Mutating a minibinder against prophage pi2 protein 40 from Bacillales

Target sequence: MIKTITIDGKDVVFKSTAATPIRYKMQFGSEFFTDVLKLNKVITTISSVEDKNNLDLDVLTQIDFDMFYNIIWVFAKNADKSISDPITWLDSFDEFPIFDILNELMDLLLHTLGNSKKK

Starting binder: MSLFEIFQLAFKAVYKKYFPEKDSLEDAEEDLQQLSDEEKDQFFKDLAEEYEKIKEEDEELQNN

The predicted pose of the binder on its target:
Amino acid sequence: MIKTITIDGKDVVFKSTAATPIRYKMQFGSEFFTDVLKLNKVITTISSVEDKNNLDLDVLTQIDFDMFYNIIWVFAKNADKSISDPITWLDSFDEFPIFDILNELMDLLLHTLGNSKKK
Amino acid sequence: MSLFEIFQLAFKAVYKKYFPEKDSLEDAEEDLQQLSDEEKDQFFKDLAEEYEKIKEEDEELQNN
């Protein structure tokens, strides 16, 4: 499954592959599916705010954005093996609207989760 | 609805299916970690199915 998102005026390609959980663990040292379960907590926290356009700074400081950046990067790396490490890659963007990007990637994420197969 | 909202609805529905006595998602991470590997795989499959179901229903309402 492939998706293209315009970020900072640039078209960025994202891809879900069978390598997604392994690539994520090799790069970040965290279990992909465990980190995805933490996403539920973050979405619940954001949803408890009455106006999502007025997210309080105190709420934002409680959110672990590293996980979001890591998930976004692994899908971009799947699509284009020439992109750099996560920090260097993020430095190439002036604007990186993390929640909008992750919202656009939900289909890829759920496709990855639904393809978790048993032997 | 946003895809985040669709995910939240799907997660809540499937979590309630697995833990019907729970009224909130507060314990969801701990509860789901106690599932066997087979149950976790099925949970994620159920989640993906419910997400697509809600998304299709939402798209039908917007595109009619």

All structures and binding outcomes here are predicted by computation rather than measured.

1. What is the expected affinity change when the starting binder takes F11Y/Q33T/D41E? None to speak of. Binder Y11 keeps the contact with target N40 and adds L37, but binder L32 loses L37. E41 lies against target K117 instead of K118, and T33 has no lasting contact. The starting design remains the parent, the best so far, on which the next round builds.

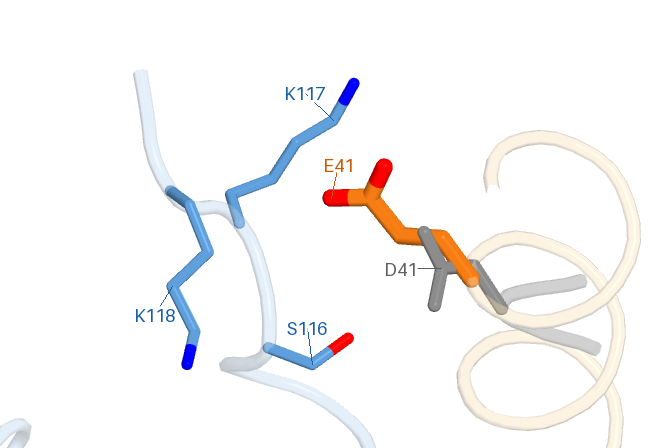
D41E is shown near target S116, K117 and K118, with the old side chain gray, the new one orange and target residues blue. Each close-up shows one of several predicted models, with close polar atoms joined by dashes; the text counts only contacts that most of the models share.

2. Compare F7Y/E26D/F44D with the parent: which is predicted to bind more tightly? The parent. The variant cannot be placed reliably on the target. In the parent, binder F7 rests on target N40, I43, M106 and L110, and binder F44 on F33, L37 and L113. A hydroxyl and especially a charge may be costly to bury on these largely nonpolar surfaces.

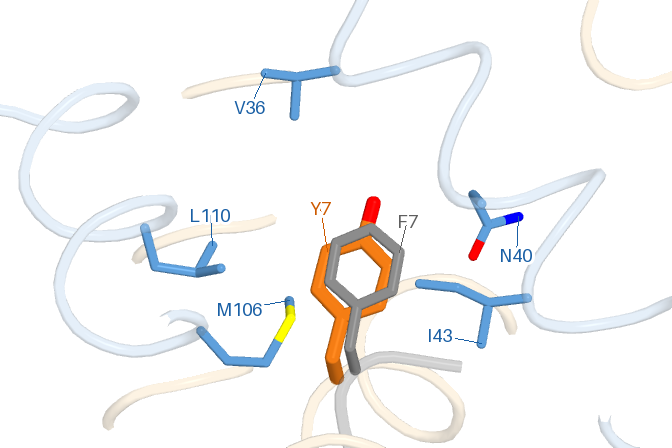
F7Y is shown among target V36, N40, I43, M106 and L110.

3. True or false: L3K/F4L/E38D/L47W would cost the binder some binding. False; it is predicted to gain, and this variant becomes the parent. Binder K3 adds a salt bridge to target D107, despite lying near the target's own K3. W47 spreads its larger ring from target L110 to L37 and L113, and binder F7 gains target V36, L39 and L109. L4 gives up target F99, and D38 makes no stable contact. No single mutation can take the credit.

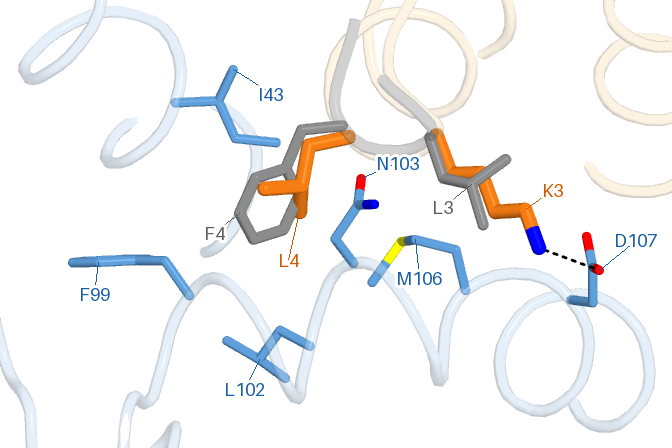
F4L and L3K are shown with target I43, F99, N103, M106 and D107.

4. Would Q8K/W47L bind less well than the parent? No, it is modelled to bind about as well, and the parent stays. K8 loses the glutamine's hydrogen bonds to target T44 and the N40 backbone, while L47 keeps only target L110. The contacts do not explain why these losses cost so little.

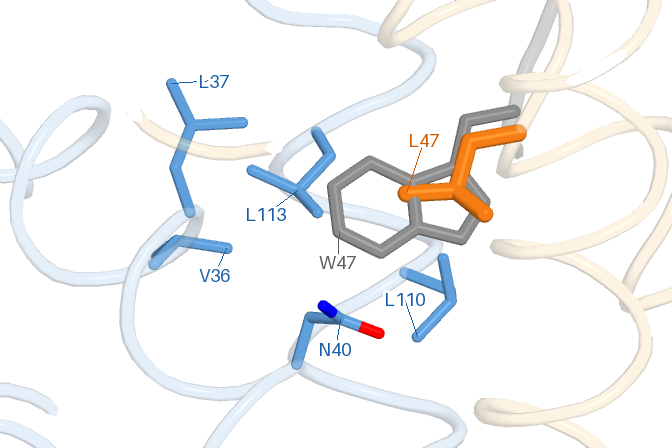
W47L is shown beside target V36, L37, N40, L110 and L113.

5. What happens to binding with L4S/F7Y/A48L/Y51A? Predicted binding gets much weaker, and no dependable bound structure emerges. In the parent, binder L4 covers target I43, L102 and M106, while Y51 lies on target M106 and L110 and hydrogen-bonds to D107. Shrinking both plausibly removes useful packing, though the other mutations may contribute.

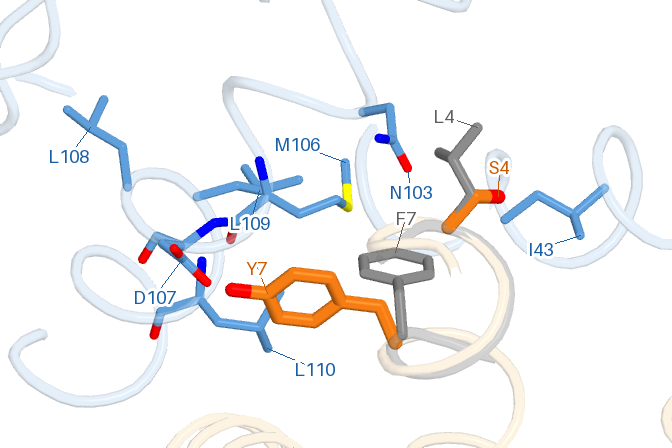
F7Y and L4S are overlaid on the parent's pose, near target I43, N103, M106 and L110.

6. How would L4Y/F7W change the interaction? It is expected to weaken it. Y4 gains a hydrogen bond to the target F99 backbone but leaves L102, and W7 gains one to target N40 but leaves L39. Binder Q8 loses its bonds to target N40 and T44. The larger rings may shift the first helix, costing more than they add.

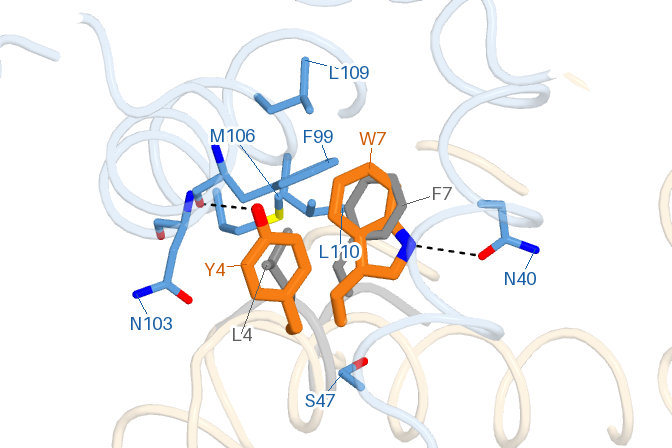
F7W and L4Y are shown with target N40, F99, N103, M106 and L110.

7. What affinity change is expected for F7Y/Y51W? A large decrease, with no trustworthy placement of the binder. Y7 would bring a hydroxyl into the nonpolar patch around target V36, I43 and L109. W51 lacks the hydroxyl with which tyrosine can bond to target D107. Either could be responsible.

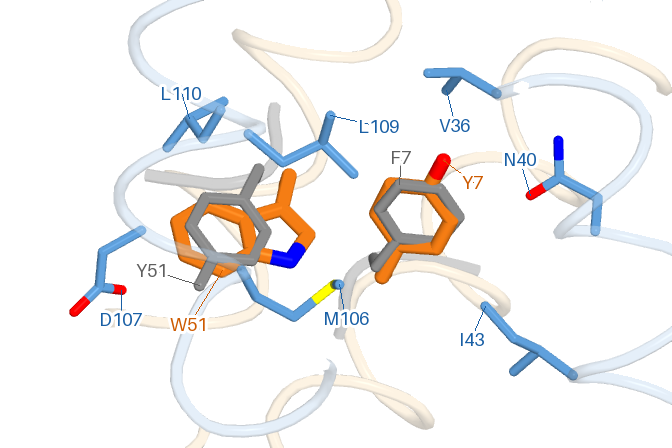
F7Y and Y51W are shown with target V36, I43, M106, D107 and L110.

8. Which should bind more tightly, K3A/A48L or the parent? The parent, by prediction. A3 keeps the backbone hydrogen bond to target N103 but loses the salt bridge to D107. L48 reaches beyond target L110 to H111 and G114, yet binder D41 stops packing against target K117. The missing charge pair or crowding by leucine may explain the drop.

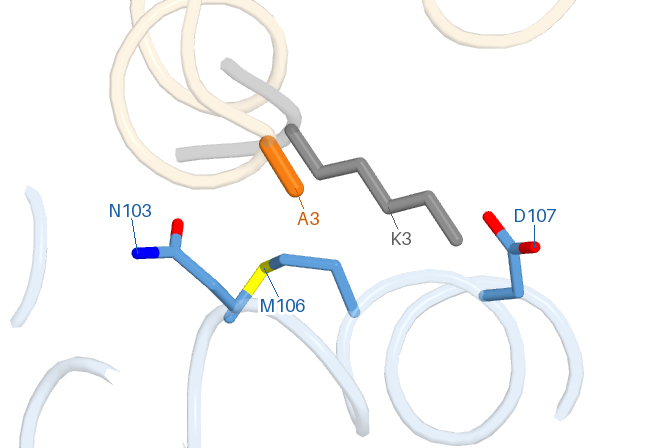
K3A is shown beside target N103, M106 and D107.

9. True or false: L4S/K45D/Y51M would cost some binding. True; the predicted loss is large, and the bound arrangement is uncertain. Serine offers little to replace binder L4 against target I43 and L102, and methionine cannot reproduce Y51's hydrogen bond to target D107. D45 also reverses a charge beside target K119, so the cause is not isolated.

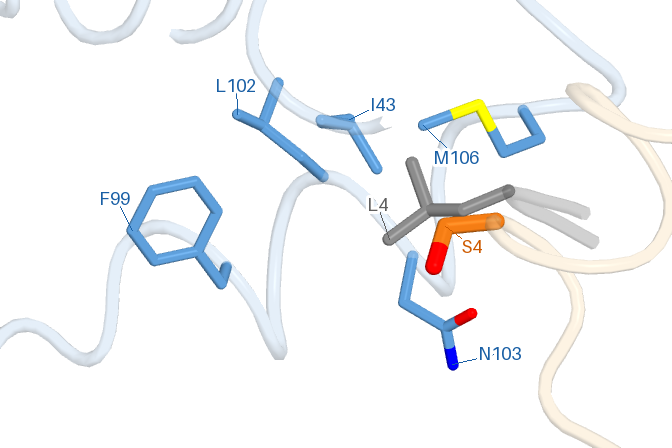
L4S is shown among target I43, F99, L102, N103 and M106.

10. Would E29R/F44W/A48K/K55Q bind less well than the parent? Yes, far less well in the prediction, which yields no convincing complex. R29 would put a positive charge near target K38, K48 would put one against target L110, and Q55 cannot keep the salt bridge to target D107. W44 may also be too bulky for the site at target F33, L37 and L113.

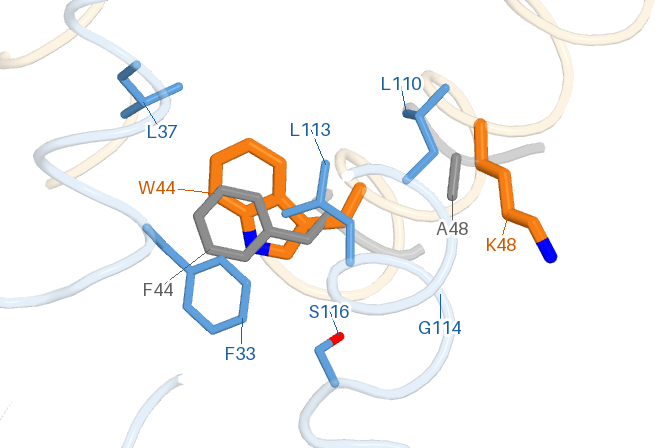
F44W and A48K are shown with target F33, L37, L110, L113 and G114.

11. What happens if we go with K3Y/L4V/D41Y/W47G? Computed binding gets much weaker, and the new contacts cannot be read reliably. The mutations remove the charges that pair binder K3 with target D107 and binder D41 with target K117. Glycine also strips away the ring covering target L37, L110 and L113, and may loosen the binder's third helix.

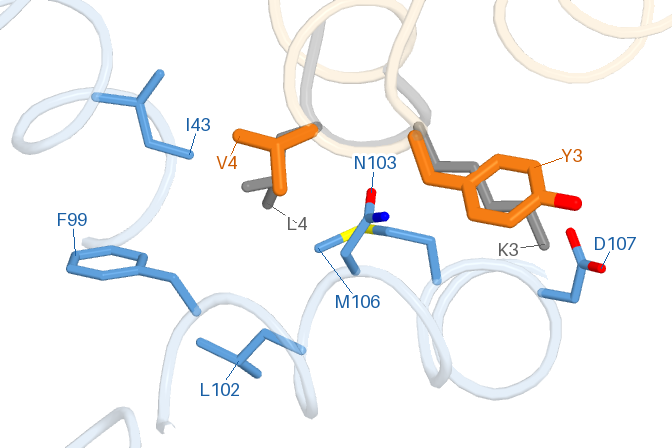
L4V and K3Y are shown with target I43, L102, N103, M106 and D107.

12. How would F7N/Q8T change the interaction? It is predicted to strengthen it, making this the new parent. N7 gives up most of the phenylalanine's packing, keeping target M106, and hydrogen-bonds to N40. T8 trades the glutamine's hydrogen bonds for packing against target T44 and S47. Binder L25 now reaches target T44, and binder W47 reaches N40. The smaller side chains may let the binder settle differently, though their effects cannot be separated.

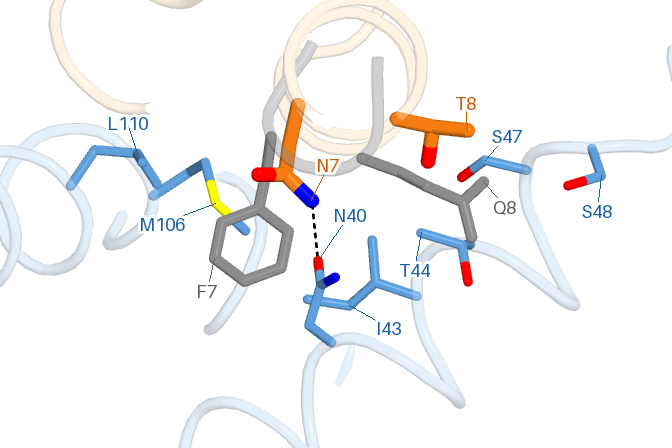
F7N and Q8T are shown with target N40, I43, T44, S47 and M106.

13. What is the expected affinity change for D31Y/K40Y/K45I? An increase, so these mutations are carried forward. Binder Y40 meets target L37, whereas the lysine had no steady partner. I45 lies against target K117 and K118, and Y31 stays off the interface. Binder E26 gains a backbone hydrogen bond to target K41 and binder F44 gains K117, while W47 loses target L37. Removing lysines may also ease the approach to the target's lysine-rich tail.

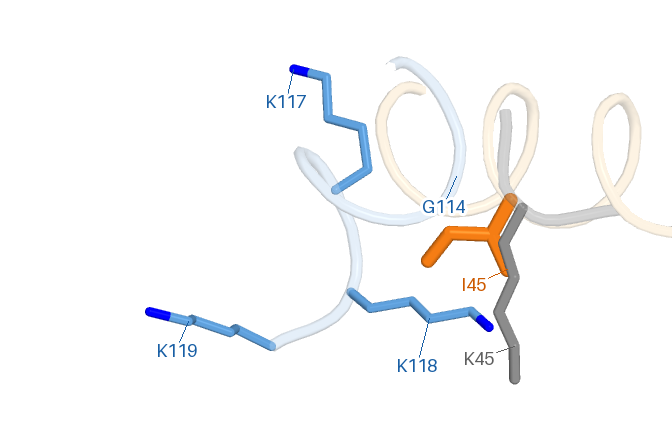
K45I is shown beside target G114, K117, K118 and K119.

14. Between K3M/N7T/T8F/I45E and the parent, which is predicted to bind more tightly? The parent, by far; the variant finds no clear docking position. M3 cannot form the salt bridge to target D107, and T7 may not reach target N40. F8 could crowd target T44 and S47, while E45 replaces the isoleucine lying along target K117 and K118.

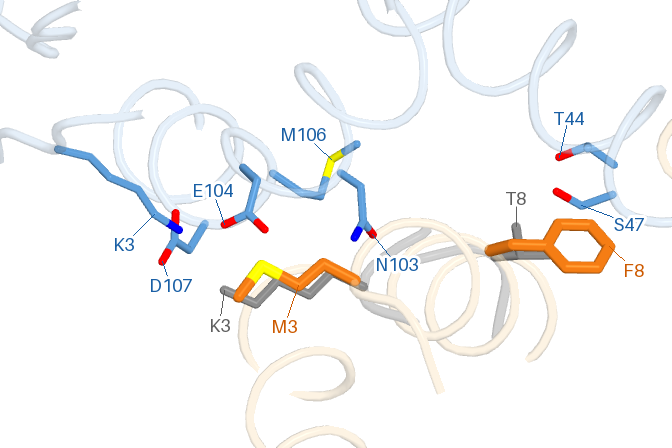
K3M and T8F are shown with target T44, S47, N103, M106 and D107.

15. True or false: K3L/L4F/I45K would cost some binding. False; predicted binding is retained, and the parent is unchanged. L3 loses the salt bridge to target D107, and K45 leaves target K117 and K118, only grazing L113 and G114. In return, F4 adds target F99 and M106, and binder Y40 adds target K118 and K119. The gains and losses appear to cancel.

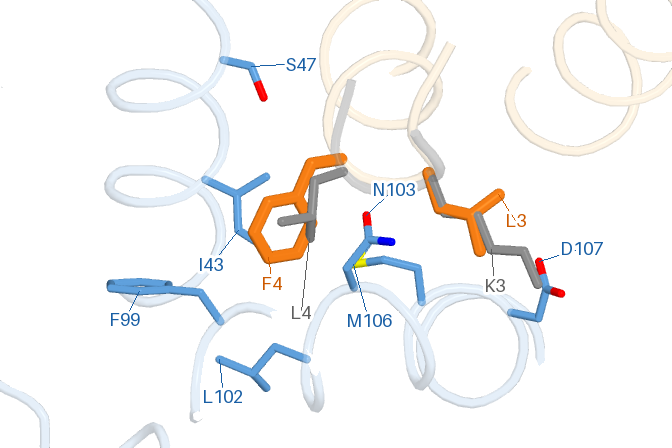
L4F and K3L are shown with target I43, F99, L102, M106 and D107.

16. Would L4R/E5M/F11V/D41E bind less well than the parent? Yes, it is expected to bind far less well, and its position on the target is unresolved. Arginine would bring a charge to where binder L4 meets target I43 and L102, a likely penalty. V11 may also fall short of target N40, which the phenylalanine touches.

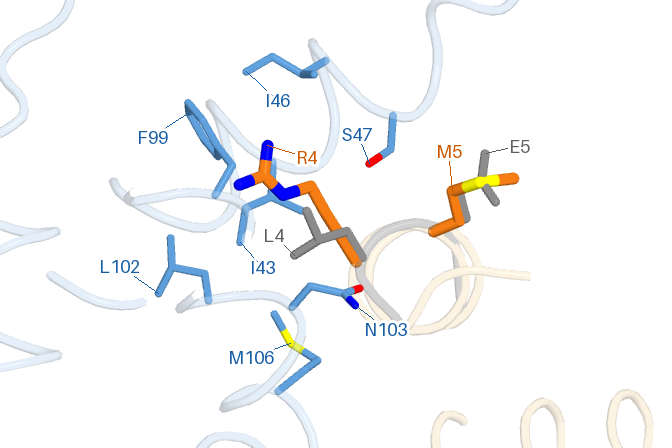
L4R and E5M are overlaid on the parent's pose, near target I43, S47, F99 and L102.

17. How would K3L/T8F/I45K/W47L change the interaction? It would greatly weaken it, according to the model. L3 loses target D107 and K45 loses target K117 and K118, as in round 15, but without F4 to offer compensation. L47 keeps target L110 while losing V36, N40 and L113. F8 still touches target T44 and S47, but binder K12 loses its hydrogen bond to target S48. Bulk at position 8, or an accumulation of losses tolerated earlier, may be responsible.

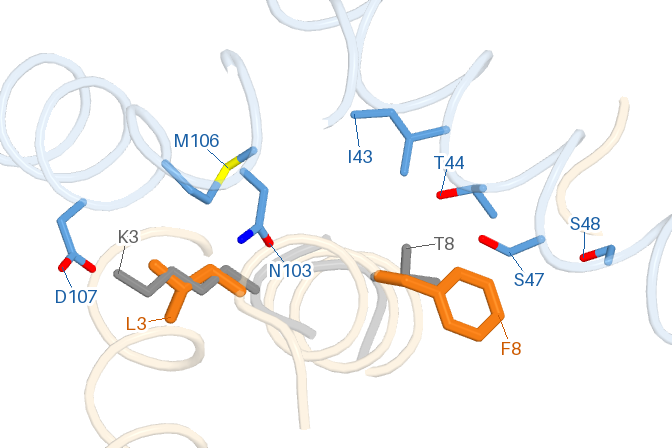
K3L and T8F are shown with target T44, S47, S48, N103 and D107.

The best design overall comes from round 13 and carries L3K/F4L/F7N/Q8T/D31Y/E38D/K40Y/K45I/L47W. It is predicted to bind far better than the start, with a confidently modelled interface.

Final binder: MSKLEINTLAFKAVYKKYFPEKDSLEDAEEYLQQLSDDEYDQFFIDWAEEYEKIKEEDEELQNN

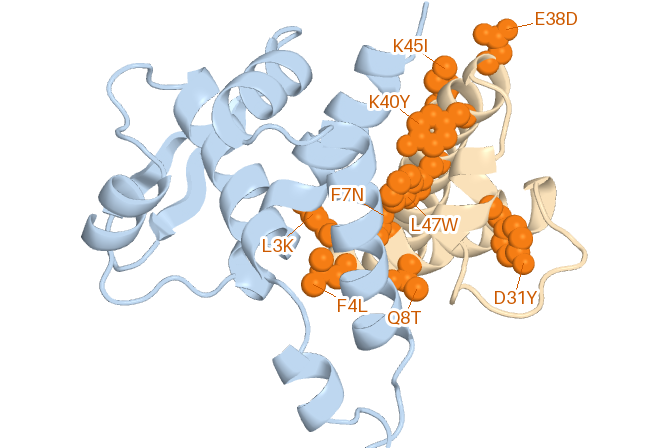
The whole final complex shows the target in pale blue and the binder in pale orange, with side chains that differ from the start as orange spheres.

The predictions favor nonpolar side chains over target L37, I43, M106, L110 and L113, with polar partners around them. On the binder's first helix, that means leucine or phenylalanine at position 4, and the compact pair N7 and T8 facing target N40, T44 and S47. On its third helix, F44, W47, A48 and Y51 cover the hydrophobic surface, while Y40 and I45 extend the contact to target L37 and the lysine-rich tail. Binder K3, Y51 and K55 engage target D107, and binder E26 and D41 pair with target K41 and K117, respectively. Leucine can replace binder K3 or W47 in some combinations.

The predictions disfavor designs with serine or arginine at binder position 4, tyrosine or tryptophan at 7, phenylalanine at 8, larger residues at 48, or replacements for F44 and Y51. Each of these appears only alongside other mutations, so its individual cost remains an inference.